User: Which surface of the target, a bacterial integrase, does this 94-residue minibinder cover?

Target: MVKSHPLSSLAQELIIRGLSKRTIKLYLSYNMQFLQYLGKSAKEVTSQDIKDYLLYLKFKNYSNTSLNLVISALKFYYTQVLKRKLFFNISRPKREKYLPNILSKSEIISLINLTGNLKHKLILSLMYGSGLRVSEVVKLKLRHFDLINREVLVKAGKGNKDRYTILSNYSINLFKKYIEILPNNQIYLFTGLKLNSHLSQRSAQKIFVQALNKAHIVKKVSCHSLRHSFATHLLESGVEMRLIQKLLGHTNIKTTQTYVRVAKSYLNSIKSPLD

Starting binder: DNDERIERLIKLIIALVKQLQKSGDSEDSEDLMEMIIILFIVLLKRMRGNHDFDEEVEEILDELMEAVKKVNDDEYQDYIESFREYLEEIRRRR

Modelled complex:
């Protein structure tokens, strides 16, 4: 260790603990920046100095993720290396802790609107507005759409059970525009690379991730989150659970005779959360 | 009024968890798990700021985690862990 490095004891301890070279560089950098900001030696640092620095970084628009990394780097040095108890009143900024895996309606509208590609826009609008699984949306065929009754037929992948779900006005308008640009003789609505193939699930999942990135949505979500948001938003709007189960293709509906007649009539009256 | 809606959601979720525990069919189990997760999200939204049901909800989460481990589905386990973390977070803010 060269004696001229002011954080040499921190570097030694990080190496001994077996932390990655990237983590070592990051922790050294954050501790150096902090001391440069203060103009104090590490032994003169107070708990208030740390609090003031974190507030300064927040005013410089550091994300909560970045602030937590800074806290981790500083806490390691002062607590583990210098054996000082300076963090007793330092609260970590809360990572934004939303309800798990649900997108708000405004977030979904944003990610759909920011998607410029018409095909991608329609895929996203069907997963949310009609409650489709990614495996179902990629297999849709043109003949499955009933624009007059505003519903779409979903052919069974499991259990060999078909179902109808609702179709939003938004998705109908996109569908009409999209079919105008489809090549002739297309069977699948969303074509793959090979003749008479459909889009892969992996490709549809990538479309969703790209849309999230464009909308700057930082949440632990997947394509399933669009379908789950469809269901939760319908529940919150007062749609009965049994109707939602039917729209989702769940098989645990208990009343059969009244259900068949009511289900057809009720589906026409259900407003998609996308509308 | 809000307490009544919370109680109804809890009773419904308990009934579905019991049905899940009795189910041997993986397709029915997957549908049940999906519906339970959706209802739990709505439950947690309604409970925000109301701690009267915290212990009962934590007990349901424990039973649900046991049931989900039997079908070995990582995504549903992630949901349940997220629900527990969220509930712990809002309890600490008191």
């Amino acid at each position: 260790m060269v004696k001229s490095h002011p954080l040499s004891s921190l570097a030694q301890e990080l190496i001994i603990r077996g932390l990655s070279k990237r983590t070592i560089k990051l922790y050294l950098s954050y501790n150096m920046q902090f001391l440069q900001y203060l103009g104090k030696s590490a032994k003169e640092v107070t708990s208030q100095d740390i609090k003031d620095y974190l507030l300064y970084l927040k005013f410089k628009n550091y994300s909560n993720t970045s602030l937590n990394l800074v806290i981790s780097a500083l806490k390691f040095y002062y607590t583990q290396v210098l054996k000082r108890k300076l963090f007793f009143n330092i609260s970590r900024p809360k990572r934004e802790k939303y309800l798990p895996n649900i997108l708000s309606k405004s977030e979904i509208i944003s990610l759909i609107n920011l998607t410029g590609n018409l095909k991608h826009k329609l895929i996203l609008s069907l997963m949310y507005g009609s409650g489709l699984r990614v495996s179902e949306v990629v297999k849709l065929k043109l003949r499955h759409f009933d624009l007059i009754n505003r519903e779409v037929l979903v052919k069974a992948g499991k259990g060999n059970k078909d179902r109808y779900t609702i179709l939003s006005n938004y998705s109908i308008n996109l569908f009409k525009k999209y079919i105008e640009i489809l090549p002739n003789n297309q069977i699948y609505l969303f074509t793959g690379l090979k003749l008479n193939s459909h889009l892969s699930q992996r490709s549809a999942q990538k479309i969703f991730v790209q849309a999230l990135n464009k909308a700057h949505i930082v949440k632990k979500v997947s394509c399933h989150s669009l379908r789950h948001s469809f269901a939760t938003h319908l529940l919150e709007s007062g749609v009965e659970m049994r109707l939602i189960q039917k729209l989702l293709g769940h098989t645990n509906i208990k009343t059969t005779q009244t259900y068949v007649r009511v289900a057809k009539s009720y589906l026409n009256s259900i407003k998609s959360p996308l509308d | 009024d809000n307490d009544e809606r919370i109680e109804r959601l809890i009773k419904l979720i308990i009934a579905l968890v019991k049905q899940l525990q009795k189910s041997g069919d993986s397709e029915d189990s997957e549908d049940l798990m999906e519906m339970i997760i959706i209802l739990f999200i709505v439950l947690l939204k309604r409970m925000r700021g109301n701690h009267d049901f915290d212990e009962e909800v934590e007990e349901i989460l424990d039973e649900l985690m046991e049931a989900v481990k039997k079908v070995n589905d990582d995504e549903y386990q992630d949901y349940i862990e997220s629900f527990r973390e969220y509930l712990e977070e809002i309890r600490r803010r008191r």

Model: It covers a patch of target helices around H228, T232 and M241, plus neighbouring loops that include L99 and H250, mainly using its own helices 2 and 4. All structures and binding outcomes here are in silico predictions, not measurements.

User: Taking the starting binder as the parent sequence, what does D28L+I38H do?

Model: In binder helix 2, D28 grazes the target's T251 and N252, while I38 packs against H228, A231 and T232. The variant is expected to reduce affinity. The binder sits differently, with H38 hydrogen-bonding to T232 and contacting I102 and H228. A polar ring may fit this snug site poorly, though D28L could contribute.

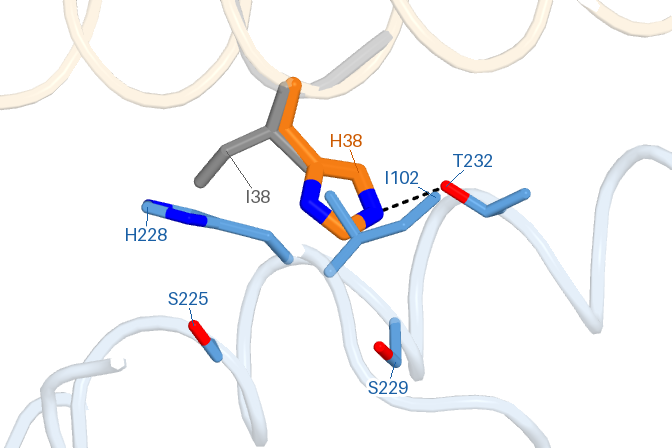
I38H near target I102, H228 and T232, with the old side chain gray, the new orange and target residues blue. In every panel, a dashed line is a polar contact in that particular model; the description keeps to bonds found in a majority of the models.

User: What about E89K+R93L?

Model: Neither helix 4 residue has a stable target contact. Predicted affinity is essentially unchanged. The replacements also stay unengaged, which probably explains it, although binder M35 picks up target I253.

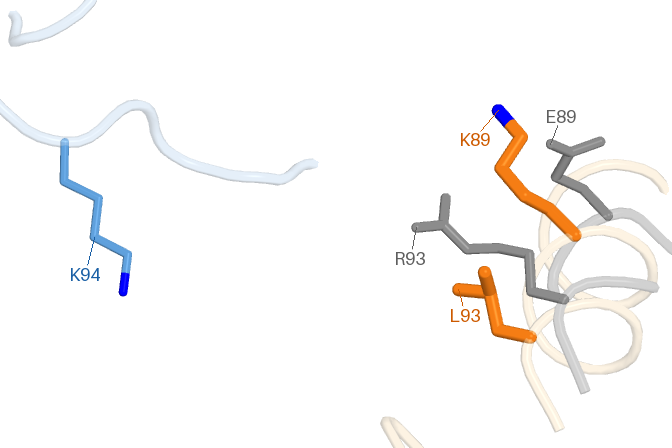
E89K and R93L, with target K94.

User: And Q19R+M35V+Y86R?

Model: Q19, in helix 1, brushes the target's N252 and K254; M35 packs against M241, Q245 and H250; Y86 lies along K97, Y98 and L99. The calculation disfavors this variant. R19 remains peripheral, V35 misses H250, R86 keeps only L99, and binder D31 loses its salt bridge to R133. Reduced packing may outweigh the few contacts gained elsewhere.

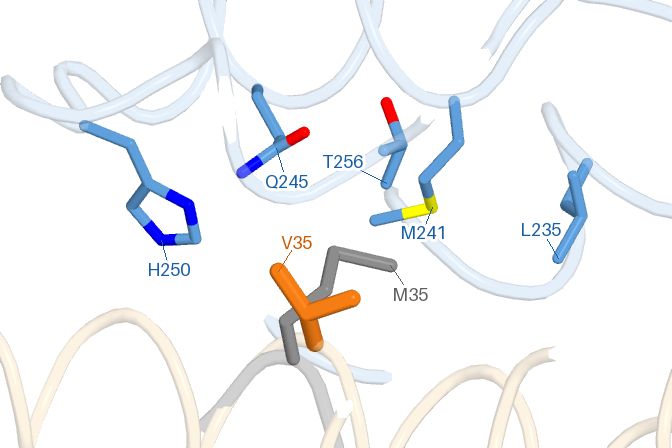
M35V near target M241, Q245 and H250.

User: How does E34M+L44R+E75D fare?

Model: E34, in helix 2, forms a salt bridge with the target's R227 and hydrogen bonds with H228 and H250. L44 touches L99, and E75 hydrogen-bonds to H224. This is expected to be a far weaker binder, and it cannot be placed reliably. Methionine cannot reproduce the carboxylate's bonds, a plausible cause, but three contacts are altered at once.

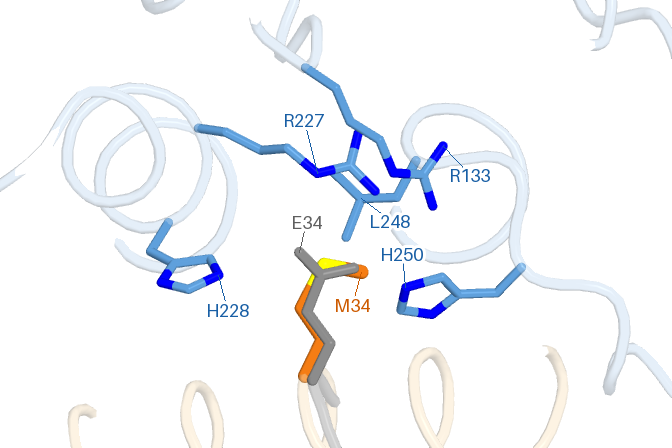
E34M laid onto the parent's pose, near target R227, H228 and H250.

User: What happens with L44F+F83T?

Model: L44 rests on the target's L99, while F83, in helix 4, has no lasting contact. The pair is expected to reduce affinity. F44 keeps L99 and T83 skims P100, but binder E75 and Y79 lose their hydrogen bonds to H224 and H228. The altered side-chain sizes may disturb how helix 4 sits.

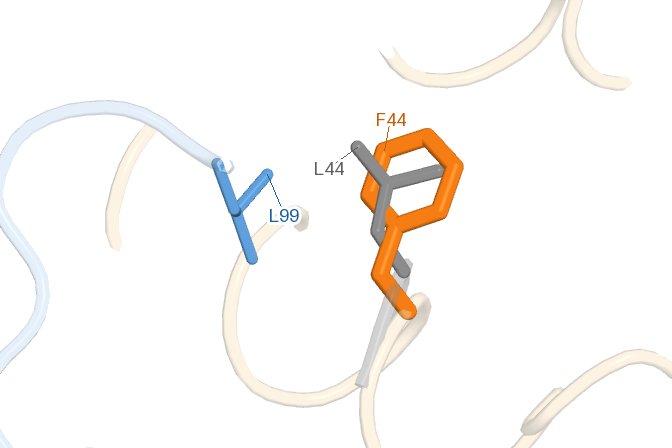
L44F beside target L99.

User: And L39G+E85D?

Model: L39 packs against the target's M241; E85 makes no consistent contact. A weaker binder is expected. G39 hardly reaches L235, D85 stays free, and binder I38 loses H228. Glycine removes hydrophobic packing and tends to destabilize helices, so it is the likelier cause.

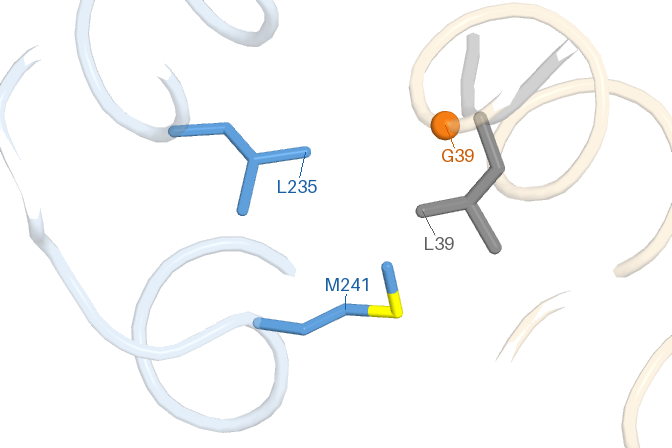
L39G near target L235 and M241.

User: What does E30V+L32F+E34M do?

Model: All lie in helix 2. E30 pairs with the target's K158, L32 is unengaged, and E34 bonds to R227, H228 and H250. The calculation strongly disfavors the variant, yielding no trustworthy pose. Both variants with E34M behave this way, pointing to that glutamate, although the K158 salt bridge is also removed here.

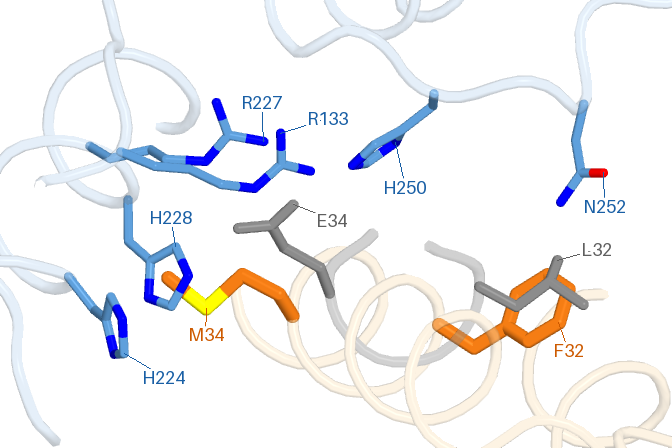
E34M and L32F laid onto the parent's pose, near target R227, H228, H250 and N252.

User: How about L12Q+E56P+R93L?

Model: L12, in helix 1, packs against the target's M241, while E56 in helix 3 and R93 have no regular contacts. The combination is expected to enhance affinity and becomes the parent sequence. Q12 only grazes M241, and P56 and L93 remain unengaged, so the contacts do not explain the gain.

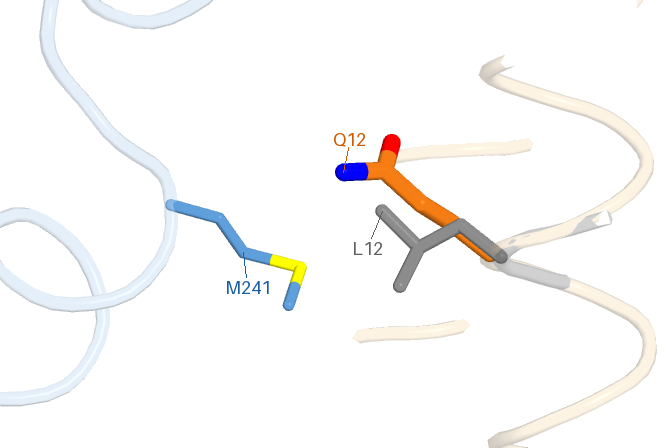
L12Q beside target M241.

User: What comes of D31M+D78E+Y79R?

Model: In this parent, D31 touches the target's H250, D78 forms a salt bridge with K220, and Y79 packs against N101 and H228, hydrogen-bonding to the latter. The variant is expected to bind more weakly. M31 adds I253 and R79 hydrogen-bonds to N101 and H228, but E78 scarcely reaches K220. Losing that salt bridge and the aromatic packing on H228 may outweigh the additions.

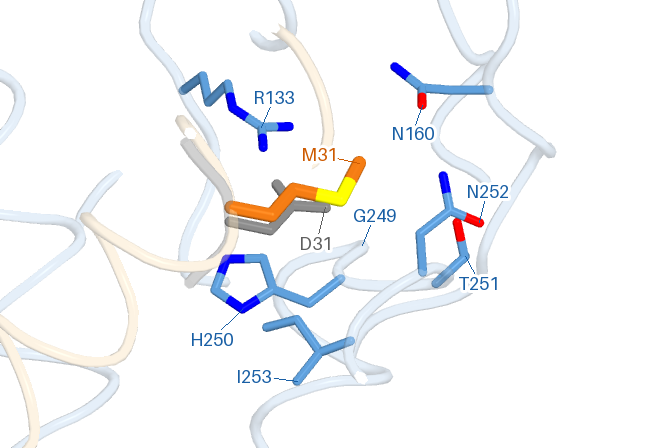
D31M near target R133, H250 and I253.

User: And E75L+Y86D?

Model: In helix 4, E75 hydrogen-bonds to the target's H224, and Y86 covers Y98 and L99. These mutations are disfavored by the calculation. L75 loses its partner, D86 barely reaches L99, and binder S82 loses a hydrogen bond to N101. Each mutation probably mismatches its site, removing a polar bond or a broad packing surface.

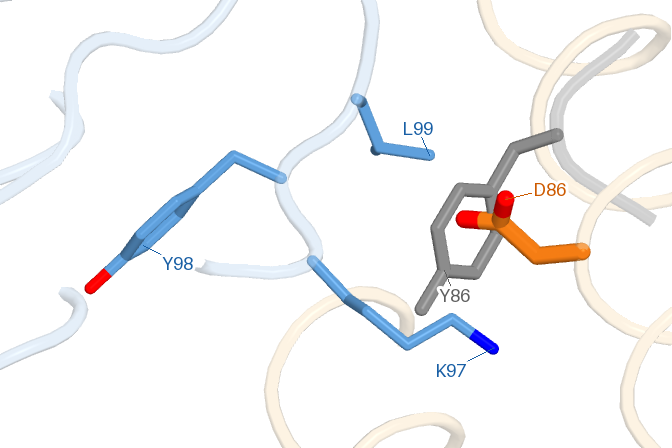
Y86D near target K97, Y98 and L99.

User: What about E34D+F83L+Y86F?

Model: E34 bonds to the target's R227, H228 and H250, F83 brushes L99, and Y86 packs against Y98 and L99. Affinity is expected to fall sharply. The binder shifts: D34 keeps R227 and H228 but trades H250 for H224, while L83 and F86 settle on P100. Glutamate's length may matter as well as its charge, though the helix 4 mutations could share responsibility.

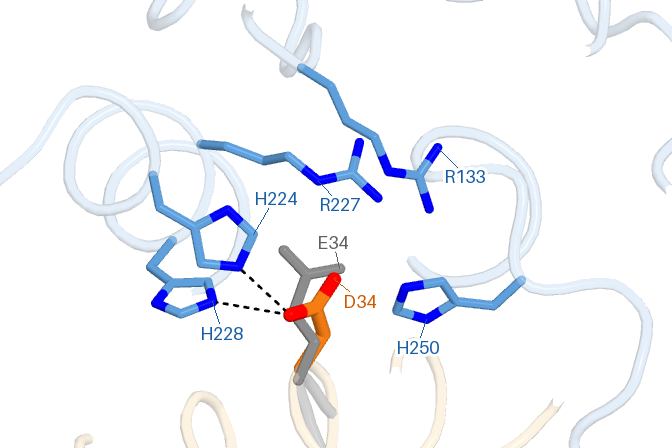
E34D among target H224, R227, H228 and H250.

User: How does E34S+I41S+Y86W compare?

Model: Alongside those same E34 and Y86 contacts, this alters I41, which packs against the target's L99, I102 and T232. A much weaker binder is expected. The pose moves, both serines make only glancing contacts, and W86 finds no stable partner. Serine is probably too short for either site, and new contacts elsewhere do not appear to compensate.

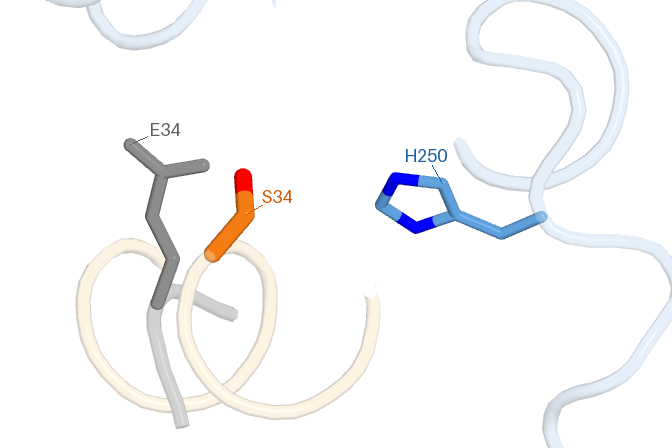
E34S beside target H250.

User: What does D28E+I38V do?

Model: D28 skims the target's T251, and I38 packs against H228, A231 and T232. The calculation favors this variant, which becomes the parent sequence. E28 packs against N252, while V38 keeps A231 and T232 but releases H228. Glutamate's longer reach may help, or valine may fit more comfortably while staying nonpolar, unlike histidine; the effects cannot be separated.

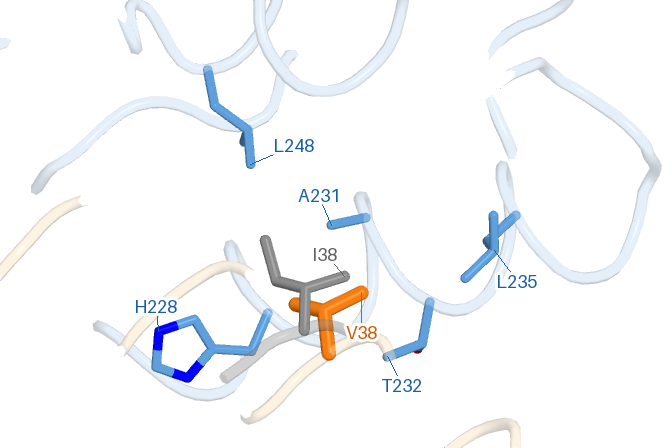
I38V near target H228, A231 and T232.

User: And R5F+Y86E?

Model: R5, in helix 1, has no persistent contact, while Y86 lies along the target's K97, Y98 and L99. The pair is expected to reduce affinity. F5 stays unengaged, and E86 keeps L99 and pairs with R95, but the pose shifts, and binder Y79 and S82 lose I102 and P100. The salt bridge seemingly cannot replace tyrosine's packing.

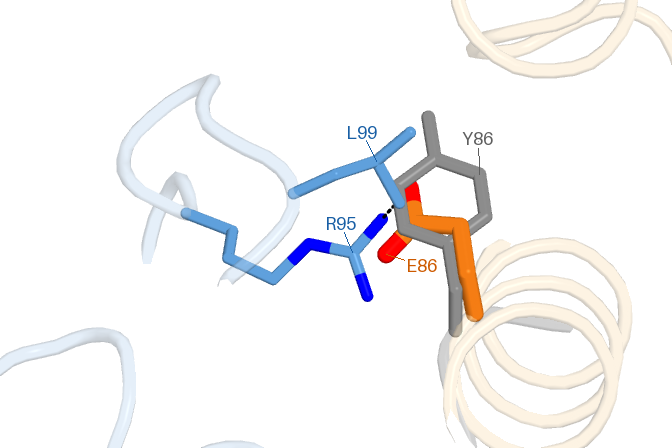
Y86E near target R95 and L99.

User: Which design is best overall?

Model: The one carrying L12Q+D28E+I38V+E56P+R93L, which is expected to be a stronger binder than the start and has a confidently modelled interface.

Final binder: DNDERIERLIKQIIALVKQLQKSGDSEESEDLMEMIIVLFIVLLKRMRGNHDFDEPVEEILDELMEAVKKVNDDEYQDYIESFREYLEEIRRLR

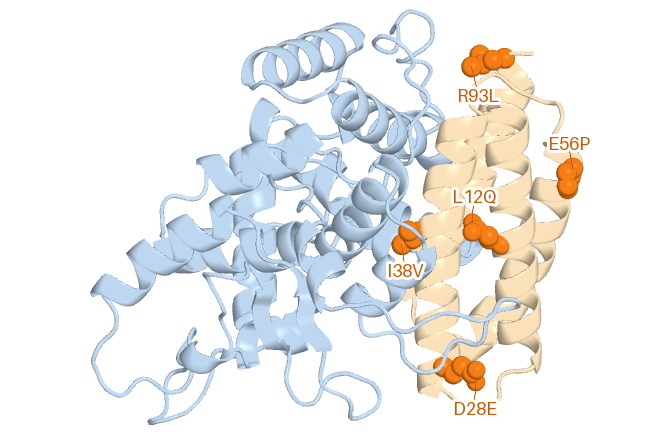
The final complex, with the target pale blue, the binder pale orange and mutated side chains as orange spheres.

User: What does this target want from a binder?

Model: Above all, the predictions favor glutamate at binder position 34, reaching the target's R227, H228 and H250. Every variant replacing it fares far worse, though none changes it alone. Along helix 2, they favor aliphatic side chains, M35, V38, L39, I41, V42 and L44, against the target's M241, A231, T232 and L99, with acidic E28 and D31 near N252 and R133.

On helix 4, they favor E75 bonding to target H224, Y79 against H228, and Y86 along K97 to L99. Since mutations come in groups, the cautions are inferences: avoid shortening or neutralizing binder E34, putting histidine at 38, trimming 39 or 41 to glycine or serine, and replacing Y86, even with another aromatic residue.